Mutations in a minibinder against Ribonuclease 3

A phenylalanine on a helix of Ribonuclease 3, from the Bacteroidota/Chlorobiota group, lay against both interface helices of the starting minibinder. All structures and binding effects described here were computed, not observed.

Target sequence: MVKNFFDLLYNGLYRFSSSGKSKNLNIEANNPNSFEFFREERKKQIQEKLGISIKNQNYFDEALIHRSYLHLLPKGLYQSNERLEFLGDSVLGFIVTEYLFHKYPNLPEGELTKIRSWLVNKHSLSVVAKKLEIDKLLLISFSTAKTLDRSGETILSDALEAIIAAIYLDSGYNAVKKFVTQTLIPLLKEEDVLQDKNYKSILMETVQAEGKSAPTYEVLEEEGPPHDKTFRVGVYVDNILLATGTGRSKKEAEQKAAKNALEIRDMKKKNKGEENGTAGLRKK

Starting binder: DLEKLVEEYEVAQVALADLINEAKESGDSDEEELEELIKMWGEVAKEFFELFAEYNRRQREKR

Co-folded model of the target and the binder:
């Protein structure tokens, strides 16, 4: 029966090919390949590239199936990664939100939202996916792969979100949080977070949260030749001088005064708390 | 021609998937026959994946 079935299969392939293309397939009948060996090799590759241990491979097999591959699969064996992507988007968003909330306690919600959006955008996720060689694991049709844009960023970013969901379902929240922290979070550079144009807004929100008056700014000194002036500005809350700053314009000096005021407050918190956790908000 | 070979293995994979689907829907095949079809599909899928990886490697070298 098995031998006759192989003959029927070759005849079926030949009939579909209409020109004998099925006869040109180099399927070696004496090669003892099995589906079990294929799955074990794939499991090893996934574990190696992602740096994880897998309990239920089915989550990861599904996460790596693009919808274009579905017609290559027997019905009912697998789904595309779209539902896992849906779950992974939420899991990823929560992990990143939780990280940013604790890492940057002095940043306002609007800034945290901007950082999160940058970190979880399509491009950032595709960079991580390429580093992990997910493009070498992903199952996608050859015809679709030939017609894609140069980068394939959407396909790779969606696959990474699906993998995040697979890790969550397989090994729980702490495992997926560790994965995201090791692979995605390092894209975030401190200098990109702490741009000096935001310091006045940060100080305003900080002192308002403490129930204090809004900061006021006063020019203390003005030095230098007319074409190269330097301004020194003080920032005050409740008539108390918090800090001074200098700049080539009044606005620049005000931003630096606000920055210095935030740094002084962070030093006072550190002296009470022993830790340098908010020092990352003082930027060079 | 590697590109043509990748296309031929893709076609073979689709044909095997269709045979498996027909066997499930008809109810004529026993479990052993269906399992053998799935093993064959897996072997073709493995060869497709390897050929596809080689195709991508050669495209990178052309750059």
């Amino acid at each position: 029966m098995v031998k006759n079935f192989f003959d029927l299969l070759y005849n079926g392939l030949y009939r579909f090919s209409s020109s004998g293309k099925s006869k040109n397939l180099n399927i070696e009948a004496n090669n003892p390949n099995s589906f079990e060996f294929f799955r074990e090799e794939r499991k090893k590759q996934i574990q190696e590239k992602l740096g994880i241990s897998i309990k239920n491979q089915n989550y990861f097999d599904e996460a790596l199936i693009h919808r274009s591959y579905l017609h290559l699969l027997p019905k009912g064996l697998y789904q595309s990664n779209e539902r896992l992507e849906f779950l992974g988007d939420s899991v990823l968003g929560f992990i990143v939100t939780e990280y940013l909330f604790h890492k940057y306690p002095n940043l306002p919600e609007g800034e945290l939202t901007k950082i999160r959006s940058w970190l979880v955008n399509k491009h950032s996720l595709s960079v991580v996916a390429k580093k992990l060689e997910i493009d070498k694991l992903l199952l996608i049709s050859f015809s679709t792969a030939k017609t894609l844009d140069r980068s394939g960023e959407t396909i790779l970013s969606d696959a990474l979100e699906a993998i995040i969901a697979a890790i969550y379902l397989d090994s729980g929240y702490n495992a997926v949080k560790k994965f995201v922290t090791q692979t995605l979070i390092p894209l975030l550079k401190e200098e990109d977070v702490l741009q000096d144009k935001n310091y006045k807004s940060i100080l305003m929100e900080t002192v308002q949260a403490e129930g204090k008056s809004a900061p006021t700014y006063e020019v203390l000194e003005e030095e230098g030749p007319p074409h190269d002036k330097t301004f020194r500005v003080g920032v005050y809350v409740d008539n108390i001088l918090l800090a001074t700053g200098t700049g080539r314009s009044k606005k620049e000096a005000e931003q630096k005064a606000a920055k210095n005021a935030l740094e002084i407050r962070d030093m006072k918190k550190k002296n009470k708390g022993e830790e340098n956790g908010t020092a990352g908000l003082r930027k060079k | 021609d590697l590109e043509k070979l990748v296309e031929e293995y893709e076609v073979a994979q689709v044909a095997l998937a269709d045979l498996i689907n027909e066997a499930k829907e008809s109810g004529d095949s026993d479990e052993e026959e269906l399992e053998e079809l799935i093993k064959m599909w897996g072997e073709v899928a493995k060869e497709f994946f390897e050929l596809f990886a080689e195709y991508n490697r050669r495209q990178r070298e052309k750059r």

That phenylalanine was Phe142, and the site continued past Leu72, Leu73 and Pro74 to Phe35 and Phe38. Three-letter names denote target residues, while binder residues are spelled out. Each design was compared with the parent sequence, the best one up to that point.

The first design changed glutamate 8 to leucine, valine 14 to lysine and glutamate 36 to arginine. Only the valine had a steady contact, with Leu72. Predicted affinity fell sharply, and no reliable binding arrangement emerged. Placing a charge against Leu72 may have been responsible, though the mutations were not separated.

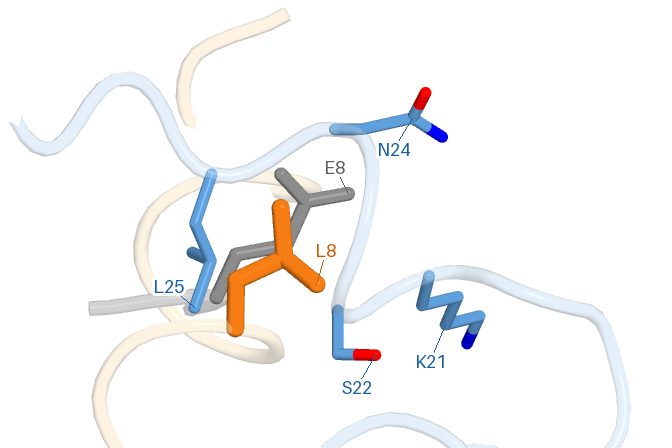
Glutamate 8 to leucine, overlaid on the parent pose near Lys21, Ser22, Asn24 and Leu25, with the old side chain gray, the new orange and target residues blue. Here and below, any dashes link polar atoms that lie close in one sampled model; a bond that most other predictions lack is treated as absent in the text.

Tyrosine 55 to arginine replaced a second-helix ring that rested on Phe142. This was expected to hurt greatly. The complex could no longer be modelled with confidence, suggesting that a flexible, charged chain was a poor substitute for an aromatic partner to Phe142.

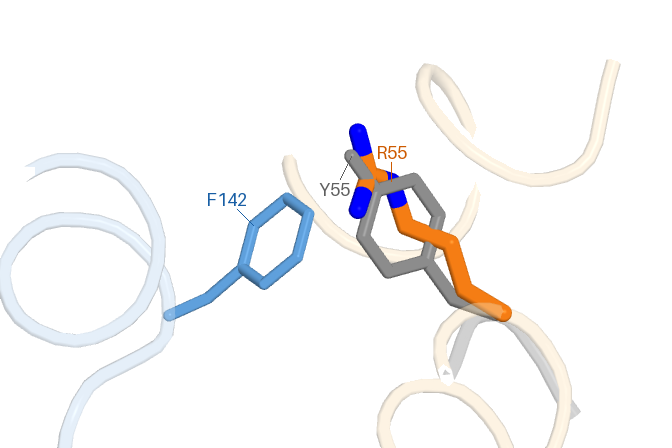
Tyrosine 55 to arginine, overlaid on the parent pose beside Phe142.

The next design paired phenylalanine 52 to tyrosine with tyrosine 55 to phenylalanine. Both old rings touched Phe142, and the first also met Ile140 and Ala145. Predicted affinity held level, and the parent sequence stayed. Both new rings still met Phe142, and tyrosine 52 hydrogen-bonded to the Ile140 backbone. Moving a hydroxyl between the rings apparently mattered little.

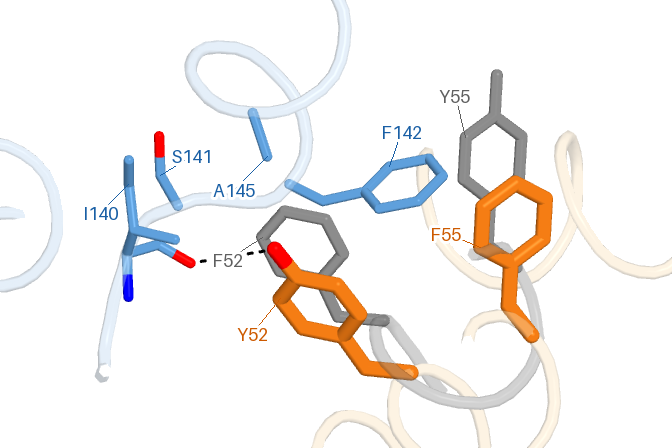
Phenylalanine 52 to tyrosine and tyrosine 55 to phenylalanine, with Ile140, Ser141, Phe142 and Ala145.

Lysine 39 to asparagine altered a second-helix residue with no lasting target contact. Predicted affinity rose, and the mutation was kept. The asparagine settled against Asn33. A short, neutral amide may have suited this polar loop, although that contact was thin evidence for a cause.

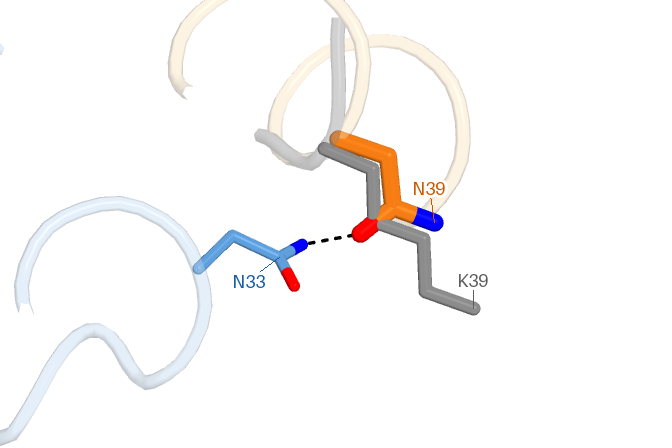
Lysine 39 to asparagine near Asn33, with the old binder overlaid on the new pose.

Glutamine 13 to valine, phenylalanine 49 to histidine and asparagine 56 to arginine came together. The glutamine had touched Leu72 and hydrogen-bonded to its backbone and to Tyr69, the phenylalanine had met Phe37 and Leu139, and the asparagine had no regular partner. The set was expected to help and entered the parent sequence. Valine kept the Leu72 contact, histidine met Phe38 and hydrogen-bonded to Tyr69, and arginine bonded to the Asp135 backbone. Nonpolar packing on Leu72 and new polar bonds from the second helix could each have contributed.

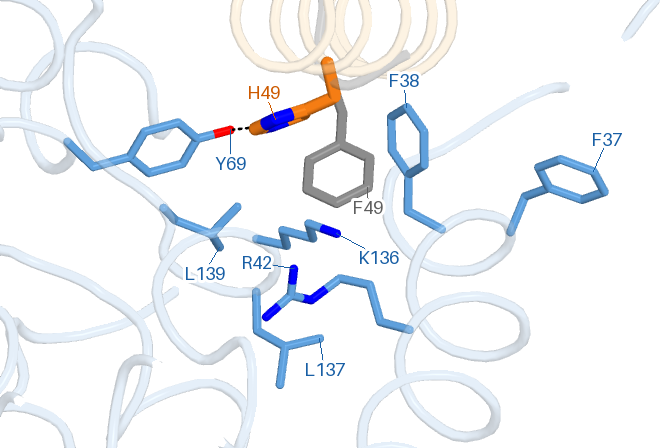
Phenylalanine 49 to histidine among Phe37, Phe38, Tyr69 and Leu139.

Glutamate 47 to isoleucine accompanied phenylalanine 52 to methionine. The glutamate had grazed Val2, while the ring had spanned Ile140, Ser141, Phe142 and Ala145. Predicted affinity rose, so both were carried forward. The binder shifted, with isoleucine making no steady contact and methionine retaining Phe142 and Ala145. The contacts did not explain the gain, though a slimmer residue 52 may have eased the fit.

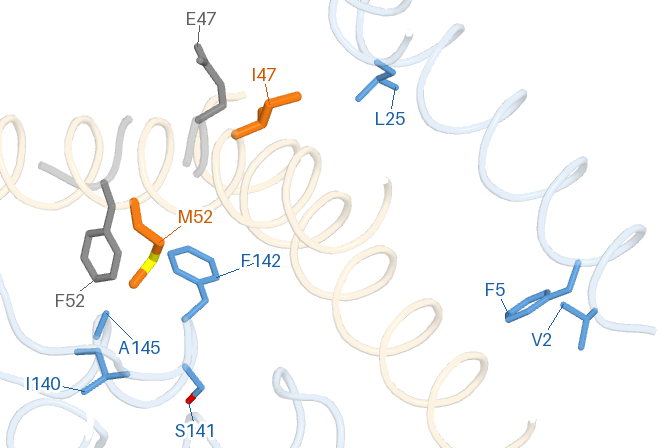
Phenylalanine 52 to methionine and glutamate 47 to isoleucine, with Val2, Ile140, Phe142 and Ala145.

Another design changed glutamate 35 to leucine and tryptophan 41 to leucine. The glutamate had no steady partner. The tryptophan had lain against Phe35, Leu73, Pro74 and Leu77 and hydrogen-bonded to the Leu72 backbone. Predicted affinity dropped steeply. Leucine 41 reached only Ser34, and alanine 17 lost Leu73 and Pro74 as the binder moved. The likely cause was the missing indole, since leucine offered neither its broad face nor its hydrogen-bond donor.

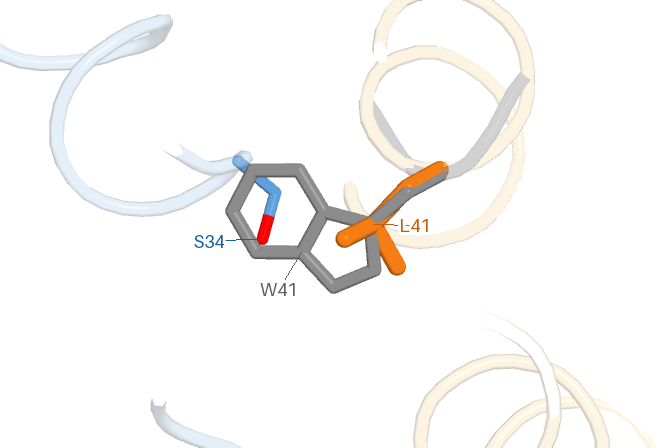
Tryptophan 41 to leucine near Ser34, with the old binder overlaid on the new pose.

Lysine 24 to phenylalanine, isoleucine 38 to valine and phenylalanine 48 to tyrosine replaced residues that brushed Lys75, touched Phe35 and touched Leu72, respectively. Together they were expected to hurt badly. Positions 24 and 38 lost contact, while the tyrosine kept Leu72 and bonded to the Phe142 backbone. The binder shifted and histidine 49 left Tyr69. Lost packing on Phe35, or repositioning to accommodate the hydroxyl, may have been the cost.

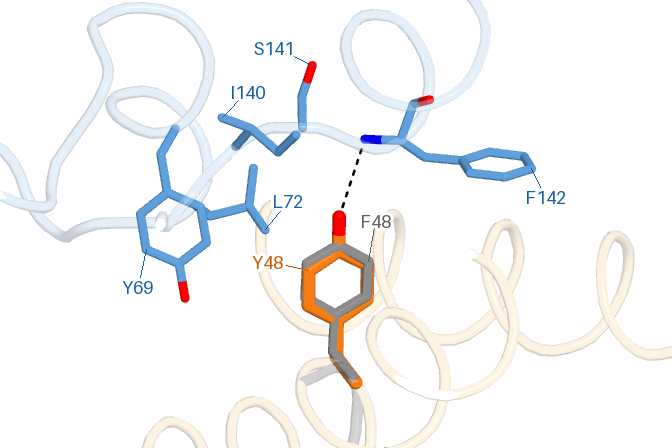
Phenylalanine 48 to tyrosine near Tyr69, Leu72 and Phe142, with the old binder overlaid on the new pose.

Tyrosine 9 to arginine was combined with tyrosine 55 to phenylalanine. The former had no steady contact, and the latter lay on Phe142 and Lys146. Predicted affinity barely moved, and neither was kept. Arginine 9 found no partner, while phenylalanine 55 preserved both contacts and added Ala145. Again the ring seemed to matter more than its hydroxyl.

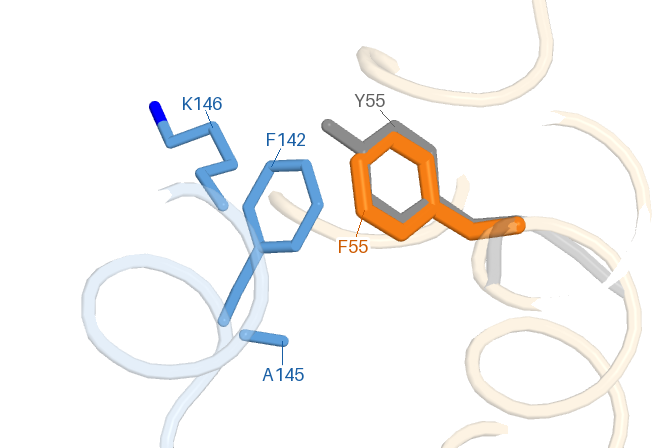
Tyrosine 55 to phenylalanine with Phe142, Ala145 and Lys146, the old binder overlaid on the new pose.

Next came glutamate 10 to glycine, valine 13 to isoleucine and arginine 56 to leucine. The glutamate and valine had touched Leu72, and the glutamate and arginine had hydrogen-bonded to the backbones of Phe142 and Asp135, respectively. A large fall in predicted affinity followed. Glycine made no contact, isoleucine stayed on Leu72, and leucine met Ala145. Losing both backbone bonds was a plausible cause, and glycine may also have loosened the first helix.

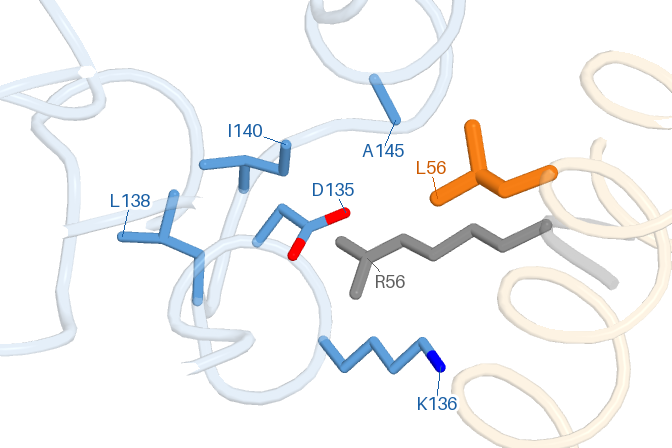
Arginine 56 to leucine with Asp135, Lys136, Ile140 and Ala145.

A further design changed valine 14 to isoleucine, histidine 49 to glycine and methionine 52 to phenylalanine. The valine had met His71 and Leu72, the histidine Phe38, Tyr69 and Leu139, and the methionine Phe142 and Ala145. This was expected to hurt severely. Isoleucine kept its partners and phenylalanine added Ser141, but glycine only skimmed Phe38. Emptying position 49 probably cost packing and helix stability, and the restored bulk at 52 may have added to the loss.

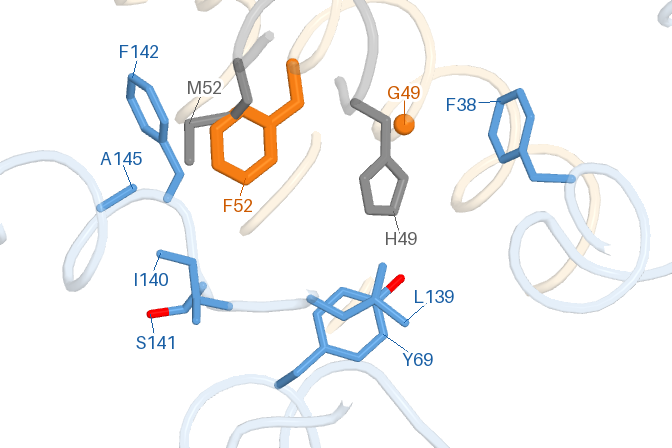
Methionine 52 to phenylalanine and histidine 49 to glycine, with Phe38, Tyr69, Leu139, Phe142 and Ala145.

Glutamate 7 to arginine, valine 44 to alanine and methionine 52 to valine were made together. The glutamate had touched Phe142, the methionine Phe142 and Ala145, and valine 44 nothing consistently. Predicted affinity rose, and this became the parent sequence. Arginine stayed on Phe142 despite the like charge of nearby Lys146, alanine made no contact, and valine 52 only brushed its neighbors. As the binder shifted, phenylalanine 48 reached Phe142, glutamate 3 paired with Lys146, and histidine 49 traded Phe38 and Tyr69 for the Lys136 backbone. Smaller side chains perhaps let the binder seat better.

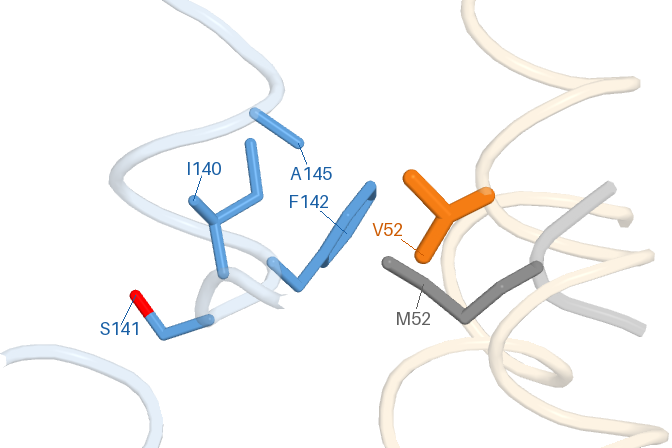
Methionine 52 to valine with Ile140, Ser141, Phe142 and Ala145.

The following design made valine 6 to threonine, valine 14 to isoleucine and lysine 46 to tyrosine mutations. Valine 6 had touched Phe142, valine 14 His71 and Leu72, and the lysine Phe38, with a salt bridge to Glu41. Predicted affinity was essentially unchanged, so the parent sequence stood. All three replacements preserved the packing, which may explain why losing the salt bridge was tolerated.

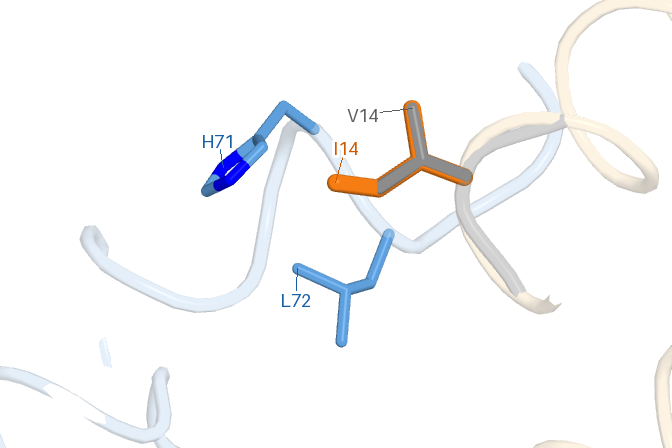
Valine 14 to isoleucine with His71 and Leu72, the old binder overlaid on the new pose.

Glutamate 43 to glycine removed a side chain that grazed Ser34. It was expected neither to help nor to hurt and was not kept. Glycine lay loosely near Ala29 and Ser34, suggesting a peripheral position with little to lose.

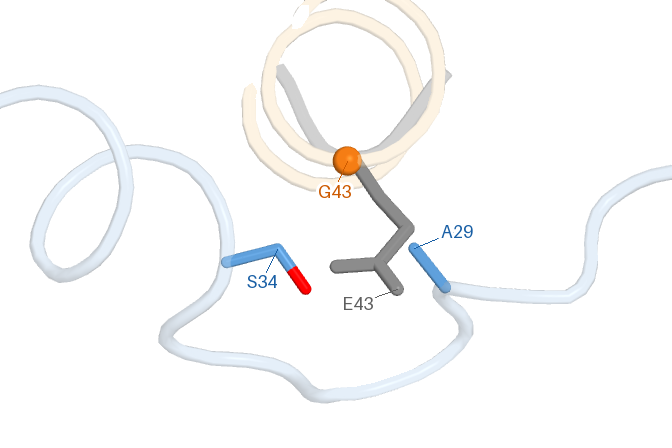
Glutamate 43 to glycine near Ala29 and Ser34, with the old binder overlaid on the new pose.

Valine 14 to isoleucine and glutamate 43 to glycine were then joined by glutamate 50 to glutamine. The valine had rested on His71 and Leu72, glutamate 43 had skimmed Ser34, and glutamate 50 lacked a steady partner. Predicted affinity stayed about level, leaving the parent sequence in place. Positions 14 and 43 kept their neighbors and glutamine brushed Glu41, so the interface apparently gained little.

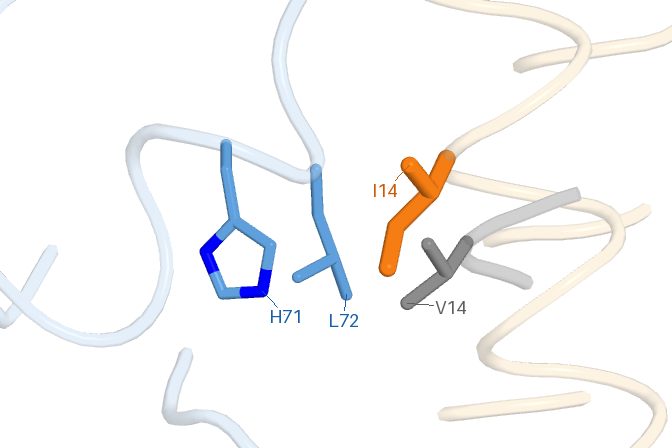
Valine 14 to isoleucine beside His71 and Leu72.

Glutamate 33 to leucine, glutamate 36 to leucine and asparagine 39 to arginine altered one stretch of the second helix. Glutamate 33 had no steady contact, glutamate 36 grazed Ala29, and the asparagine met Asn33 and bonded to the Phe35 backbone. Predicted affinity showed no real change, and the set was dropped. The leucines found no partners and arginine barely reached Leu25. The asparagine's contacts thus seemed dispensable here, leaving its earlier benefit unexplained.

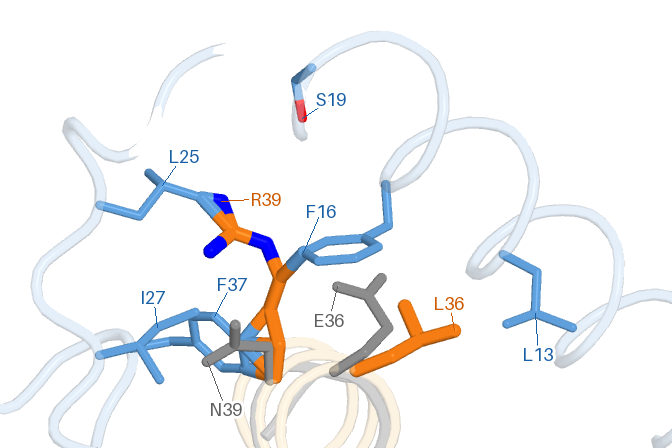
Asparagine 39 to arginine and glutamate 36 to leucine near Leu25, Ile27 and Phe37, with the old binder overlaid on the new pose.

The best design was the one that introduced arginine 7, alanine 44 and valine 52, and it inherited valine 13, asparagine 39, isoleucine 47, histidine 49 and arginine 56. Its interface was modelled with confidence, and its predicted affinity was far above that of the start.

Final binder: DLEKLVREYEVAVVALADLINEAKESGDSDEEELEELINMWGEAAKIFHELVAEYRRRQREKR

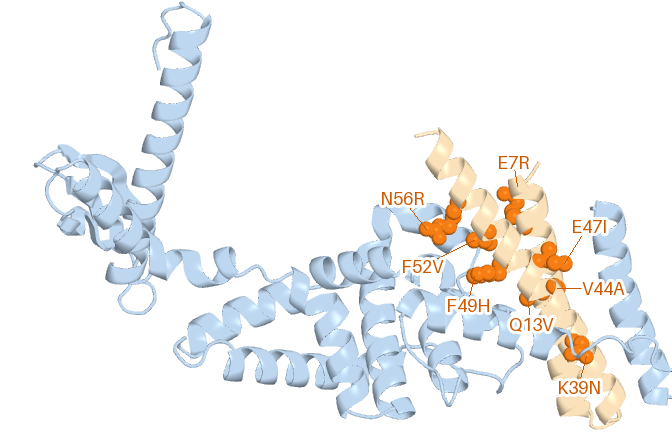
The final complex, with the target pale blue, the binder pale orange and side chains differing from the start as orange spheres.

The predictions favored a binder that covered two nonpolar patches. Around Phe142, they favored an aromatic ring at 55 and phenylalanine at 48, with a smaller nonpolar residue at 52. Along Leu72, Pro74 and Phe35, they favored tryptophan 41, isoleucine 38 and compact nonpolar residues at 13 and 14. Polar support came from glutamate 10, histidine 49 and arginine 56, each bonding to target backbone, with the arginine also pairing with Asp135 and Asp149.

The clearest thing to avoid was arginine at 55. On the weaker evidence of combined mutations, the predictions also disfavored lysine at 14, a smaller residue at 41, glycine at 10 or 49, and leucine at 56. Positions 9, 33 and 43 tolerated change but offered no expected gain.